# Mutating a minibinder against very short patch repair protein

The binder covered a surface of helices and loops on bacterial very short patch repair protein, where aromatic and aliphatic side chains lay among lysines and arginines.

Target sequence: MLRSQAQISYNMSRIRSKGSIIERIFEAELRRQRVVYRKHCAIFGKPDFVNSKNKTAIFCDSSFWHGYKYGKTSRHRFKTNKRFWNEKIKANIERDKLVNKTLRKQGWKVFRFWDFQIKKDVGKCVAKVVKSLKVK

Starting binder, 64 residues in two helices: SFDELHEELMDIFFEAAEELVSIMKKNGASEEEIIEAVNKLVELYDMSSLILVKMEKAEEEKKQ

Here is the predicted structure of the unmutated complex.
């Protein structure tokens, strides 16, 4: 039985390890800046962090799995197992677009941060979220 | 630049992941086992790139 596109996309969101170093860095900064949040809420797209009061969803994206620059250069050069890689990475890219669109239609503010942005300056990342929370 | 170092490091880990998937599939590993193994490489990449960020910051401070 073929899974629906939503089920396939949902299953793909489970690729990344729970409690990754990137998630831990982001969570620590959320706490430091006193942001109210919940982890891994059961809403469409499975955001890494949610502020329900302000309908704000936060995704910490792996540049590896979520296709940073995928299809823009020849650097994503999987020479073997191309079907496996394309299926995983392209599905994540399309799923991310659908999740963003769907959540925004439902009134959610959606923030996505690349792992390298978080590594470089997580304070700046969380500051953007904090500014959004202060808007009525 | 940091951006160039990030890209080069990512290329290294992409190549490693490609080899890992090839070996594991050839030896009958499940998709779940393969994804778990690739995720360990991704975690190592994240740790390595954090070290590069710290090194860049330290080098910038020496030029002050």
């Amino acid at each position: 039985m073929l899974r629906s596109q939503a089920q396939i996309s949902y299953n793909m969101s489970r690729i990344r390890s729970k409690g990754s170093i990137i998630e831990r860095i982001f969570e620590a900064e959320l706490r430091r800046q006193r942001v109210v949040y919940r982890k891994h809420c059961a809403i469409f797209g499975k955001p890494d962090f949610v502020n329900s009061k302000n309908k704000t969803a936060i995704f910490c994206d792996s540049s590896f799995w979520h296709g940073y620059k995928y299809g823009k250069t020849s650097r994503h050069r999987f020479k073997t197992n191309k079907r496996f890689w394309n299926e995983k990475i392209k599905a994540n890219i399309e799923r991310d677009k659908l999740v963003n669109k769907t959540l925004r239609k439902q009134g959610w503010k959606v923030f996505r941060f690349w792992d390298f942005q978080i590594k470089k300056d997580v304070g700046k990342c969380v500051a953007k979220v904090v500014k959004s929370l202060k808007v009525k | 630049s940091f951006d160039e170092l990030h890209e080069e490091l990512m290329d290294i880990f992409f190549e490693a992941a490609e080899e890992l998937v090839s070996i594991m599939k050839k030896n009958g590993a499940s998709e779940e086992e393969i994804i778990e193994a690739v995720n360990k490489l991704v975690e190592l990449y994240d740790m390595s790139s954090l070290i590069l960020v710290k090194m860049e910051k330290a080098e910038e401070e020496k030029k002050q």

All structures and outcomes here came from computer models, not from measurement. Each round mutated the parent, the best binder up to that point.

## Round 1: Glu43 to Lys and Asp46 to Trp

When these mutations entered the parent, predicted binding was greatly weakened. On the binder's second helix, Trp46 lay against target Ile21, Ile22, Asp115 and Lys119, but gave up aspartate's salt bridge to that lysine. Lys43 found no steady partner, and some first-helix contacts disappeared. Bulk or added positive charge may have been responsible.

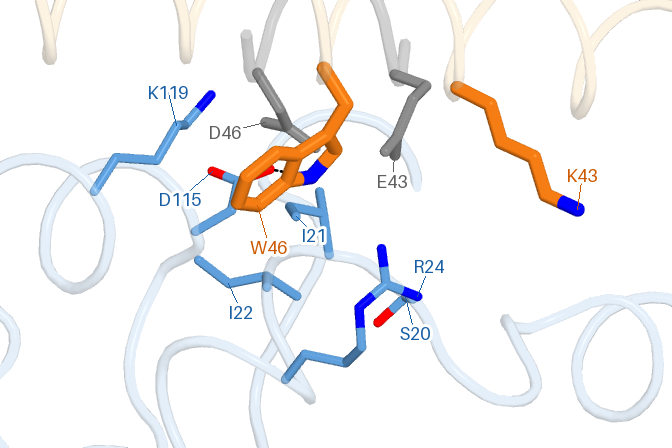
Asp46 to Trp and Glu43 to Lys near target Ile21, Ile22 and Lys119, with old side chains gray, new ones orange and target residues blue. These views use one predicted model apiece and draw its polar contacts as dashes; the description keeps to bonds found in a majority of the models.

## Round 2: Asn39 to Ser and Glu43 to Ile

The short version for this pair: no predicted change. Binder Asn39 had rested on target Arg16 and hydrogen-bonded to Trp65, whereas the shorter serine only grazed them. Position 43 contributed little contact before or after. The parent stayed.

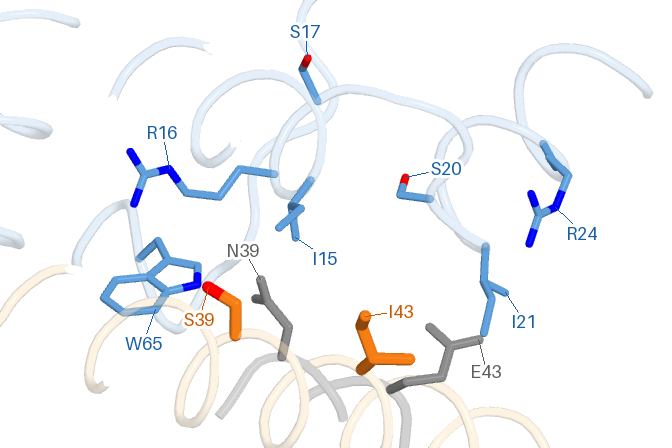
Asn39 to Ser and Glu43 to Ile near target Arg16, Ser20 and Trp65.

## Round 3: Asp46 to Phe and Ser49 to Lys

Relative to the parent, this variant was predicted to bind far worse. No reliable pose emerged, so its contacts were unknown. Both original residues had made polar contacts with target Lys119, which a phenyl ring and another positive charge would plausibly suit poorly.

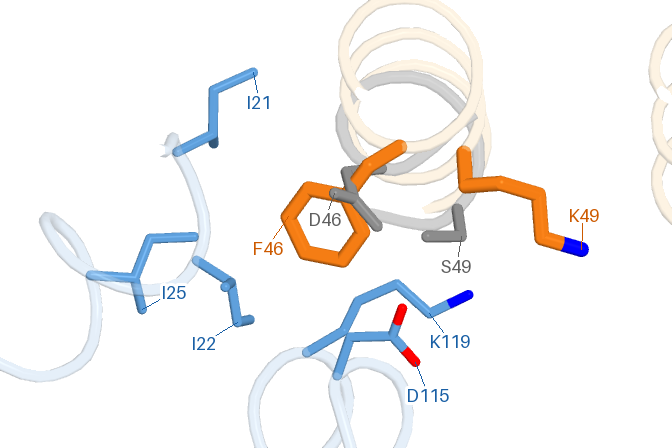
Asp46 to Phe and Ser49 to Lys near target Ile22, Asp115 and Lys119.

## Round 4: Ile35 to Val and Leu50 to His

With these mutations, modelled binding was weakened. Binder Leu50 had touched target Ile21, Ile25 and Lys119; the more polar histidine kept only Ile25. Position 35 exchanged target Ile15 for Phe84. Poorer hydrophobic packing at 50 was a plausible cause, though not tested alone.

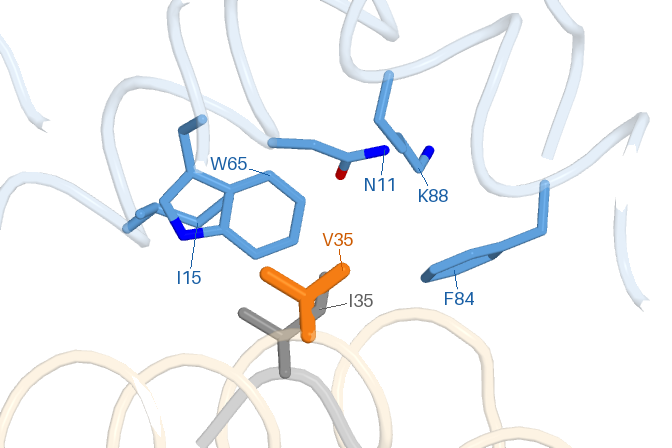
Ile35 to Val near target Ile15, Trp65 and Phe84.

## Round 5: Val42 to Ala

The verdict here: worse predicted binding. Binder Val42 had sat against target Phe64, while alanine merely brushed Trp65. Removing two methyl groups probably left a gap beside the aromatic rings.

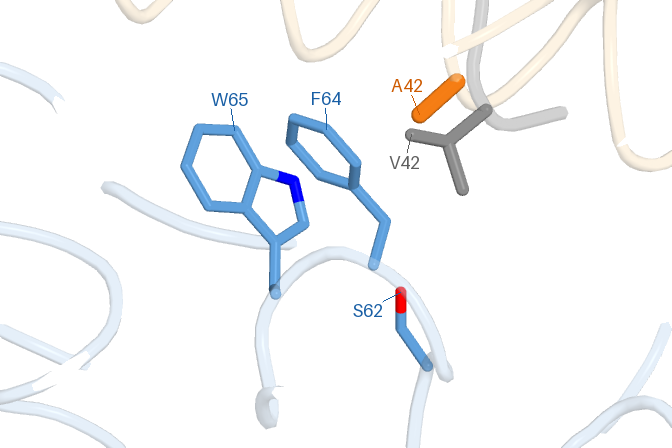
Val42 to Ala near target Phe64 and Trp65.

## Round 6: Asp46 to Asn

Compared with the parent, this variant was predicted to bind better. Binder Asp46 had formed a salt bridge with target Lys119, but also sat near the negative Asp115. Asparagine, similar in size and neutral, stayed against target Ile22 and hydrogen-bonded to Lys119. Relief from repulsion apparently outweighed the lost salt bridge. This became the parent.

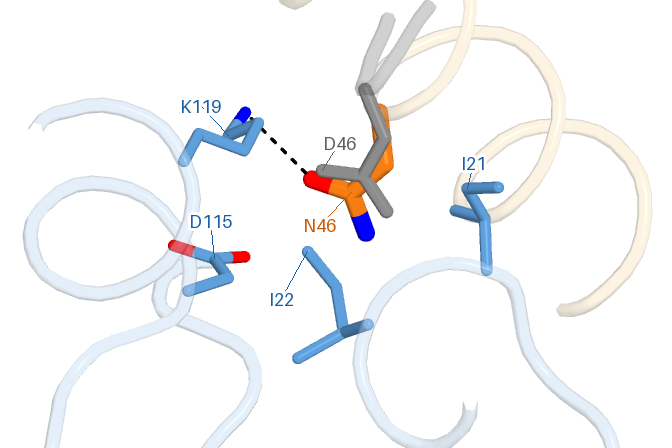
Asp46 to Asn near target Ile22, Asp115 and Lys119.

## Round 7: Val38 to Asp

Once this mutation was introduced, predicted binding fell sharply. Binder Val38 had nestled among target Phe64, Trp65 and Trp85, and the mutant could not be placed with confidence. Burying a carboxylate among those rings would presumably strip away its water without compensation.

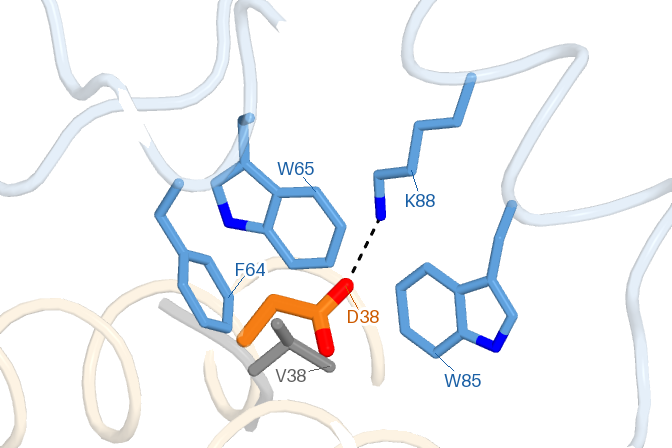
Val38 to Asp near target Phe64, Trp65 and Trp85.

## Round 8: Val53 to Ile

In brief: no expected change. Both side chains, late in the binder's second helix, leaned on target Lys119. The extra carbon found no new partner, and valine stayed.

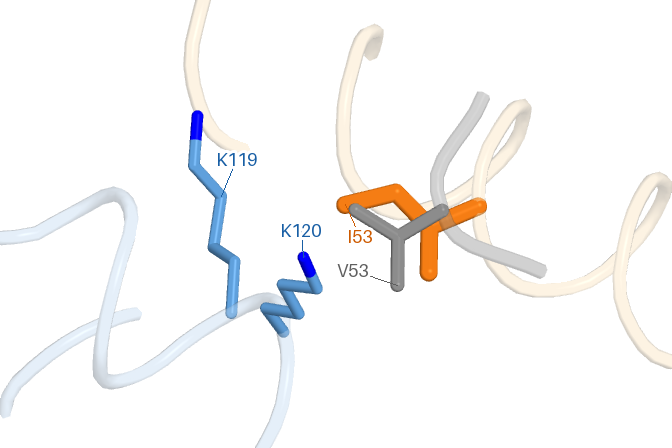
Val53 to Ile near target Lys119 and Lys120.

## Round 9: Phe14 to His and Val38 to Phe

Against the parent, this variant was predicted to bind worse. His14, on the binder's first helix, still met target Phe64, His76 and Phe78, and Phe38 kept valine's aromatic neighbours. The contacts therefore did not explain the decline; greater polarity at 14 or crowding at 38 were possibilities.

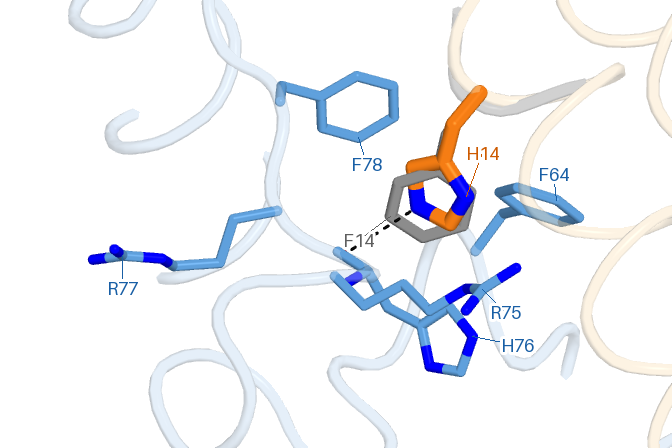
Phe14 to His near target Phe64, His76 and Phe78.

## Round 10: Phe14 to Leu and Asn46 to Asp

When both mutations were made, computed binding was weakened. Binder Leu14 kept target Phe64 and Phe78 but lost His76. Asp46 regained both its salt bridge to target Lys119 and its unfavourable proximity to Asp115. That reversal of round 6 might alone have explained the result, leaving leucine's effect uncertain.

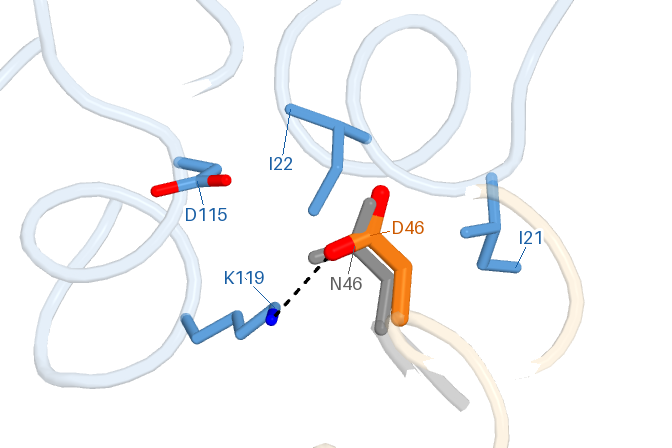
Asn46 to Asp near target Asp115 and Lys119.

## Round 11: Ser49 to Ala

The short version: much worse predicted binding. Binder Ala49 touched target Lys119 but lacked the hydroxyl that had hydrogen-bonded to it. Further along the helix, Val53 lost target Lys119 and Lys57 lost its bond to the target's Lys120 backbone. Serine seemed to anchor this end of the binder.

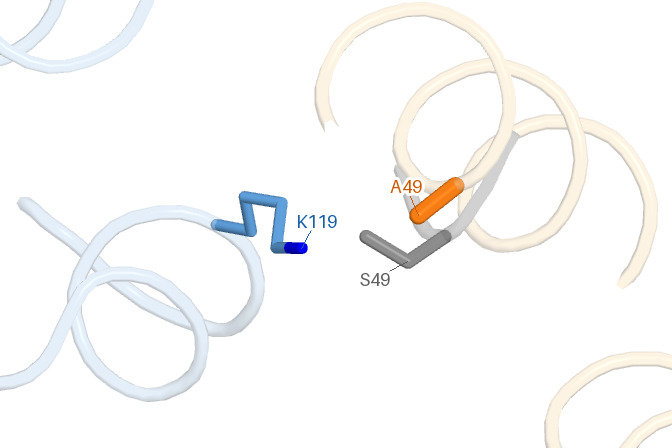
Ser49 to Ala beside target Lys119.

## Round 12: Asp11 to Pro and Val21 to Ile

Relative to the parent, this variant was expected to bind worse. Binder Ile21 kept valine's partners, target Asn81, Phe84 and Trp85, although binder Val38 lost Trp85. Position 11 lost its faint contact with target Arg75. Proline may have distorted the first helix, or isoleucine may have displaced nearby packing.

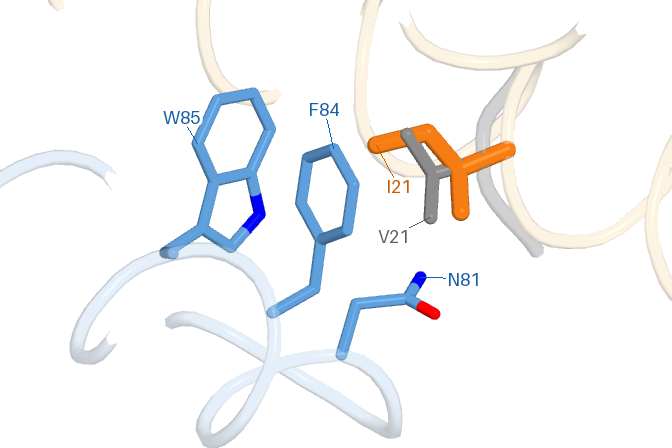
Val21 to Ile near target Asn81, Phe84 and Trp85.

## Round 13: Met10 to Glu and Glu18 to Asp

With this pair introduced, predicted binding improved. Binder Glu18 had hydrogen-bonded to the backbone of target Lys79 and Thr80. The shorter Asp18 kept those bonds and added others to target Asn81 and Trp85, suggesting a closer fit to the loop. Met10 had only skimmed target Ser63, and Glu10 had no lasting contact. Neither mutation was tested alone, and both were carried forward.

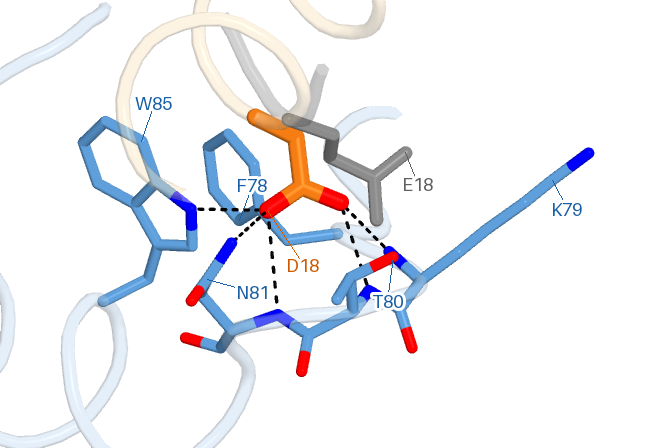
Glu18 to Asp near target Lys79, Thr80, Asn81 and Trp85.

## Round 14: Phe14 to Tyr

The verdict: no predicted change. Binder Tyr14 preserved the ring contacts with target Phe64 and Phe78 and also reached Arg77. Its hydroxyl seemed tolerated without offering an advantage, so phenylalanine stayed.

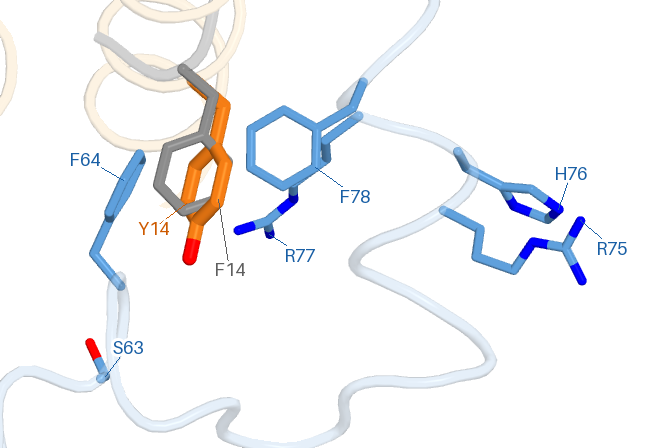
Phe14 to Tyr near target Phe64, Arg77 and Phe78.

## Round 15: Phe14 to Tyr and Lys25 to Gln

Compared with the parent, this variant was predicted to bind about the same. Binder Tyr14 again met target Phe64 and Phe78. Gln25 lost lysine's hydrogen bond to target Asn81, suggesting that this bond mattered little. Neither mutation was kept.

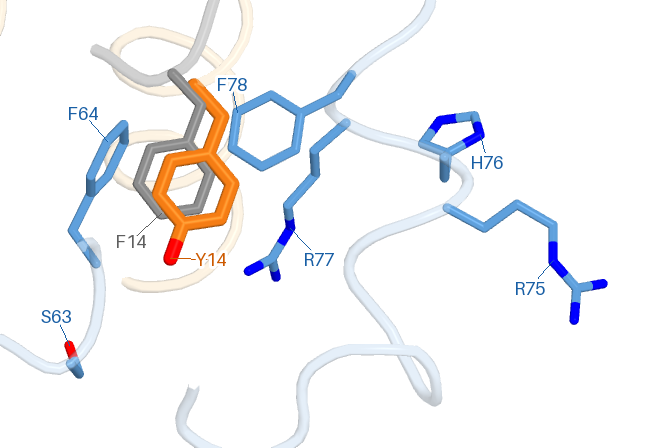
Phe14 to Tyr near target Phe64 and Phe78.

## Round 16: Ile35 to Val and Asn39 to Ser

When these mutations entered the parent, modelled binding was essentially unchanged. Binder Val35 lost target Met12 and Ser39 lost target Arg16, but both still engaged Trp65, serine through a hydrogen bond. Smaller residues seemed acceptable here, and the parent stayed.

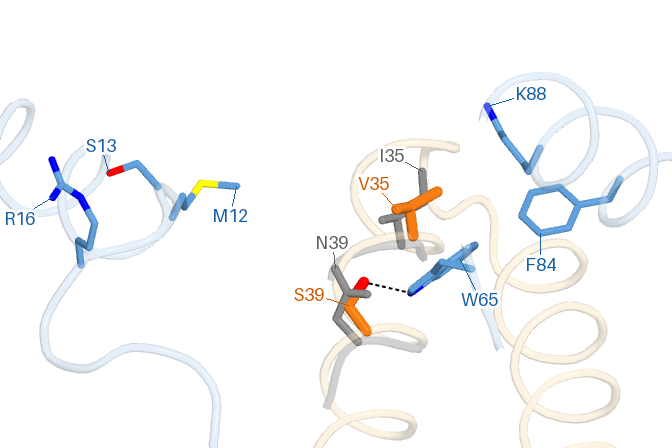
Ile35 to Val and Asn39 to Ser near target Met12, Arg16 and Trp65.

## The final design

The best design came from round 13 and carried Met10 to Glu, Glu18 to Asp and Asp46 to Asn. It was predicted to bind far better than the starting binder, with a confidently modelled interface.

Final sequence: SFDELHEELEDIFFEAADELVSIMKKNGASEEEIIEAVNKLVELYNMSSLILVKMEKAEEEKKQ

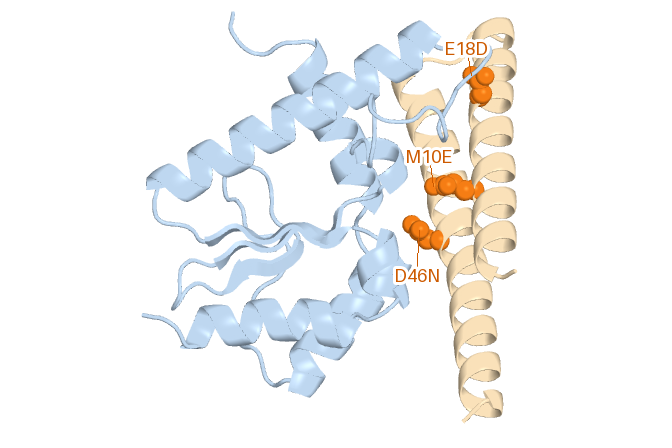
The final complex, with the target pale blue, the binder pale orange and side chains differing from the start as orange spheres.

## What this target wanted

The predictions favoured hydrophobic binder residues against the target's aromatic cluster of Phe64, Trp65, Phe78, Phe84 and Trp85: valines at 21, 38 and 42, and phenylalanine or tyrosine at 14. Binder Leu50 covered a separate patch at target Ile25.

They also favoured short polar side chains. Binder Ser49 and the neutral Asn46 hydrogen-bonded to target Lys119, while Asp18, introduced alongside Glu10, engaged the target's Lys79 to Asn81 loop. Binder positions 25, 35, 39 and 53 tolerated the modest substitutions tried.

The clearest changes to avoid, by prediction, were negative charge at binder position 38 or 46, shrinking Val42 and removing Ser49's hydroxyl. Aromatics at 38 or 46, lysine at 43 or 49, histidine at 14 or 50 and proline at 11 were also suspect, although each appeared only alongside another mutation.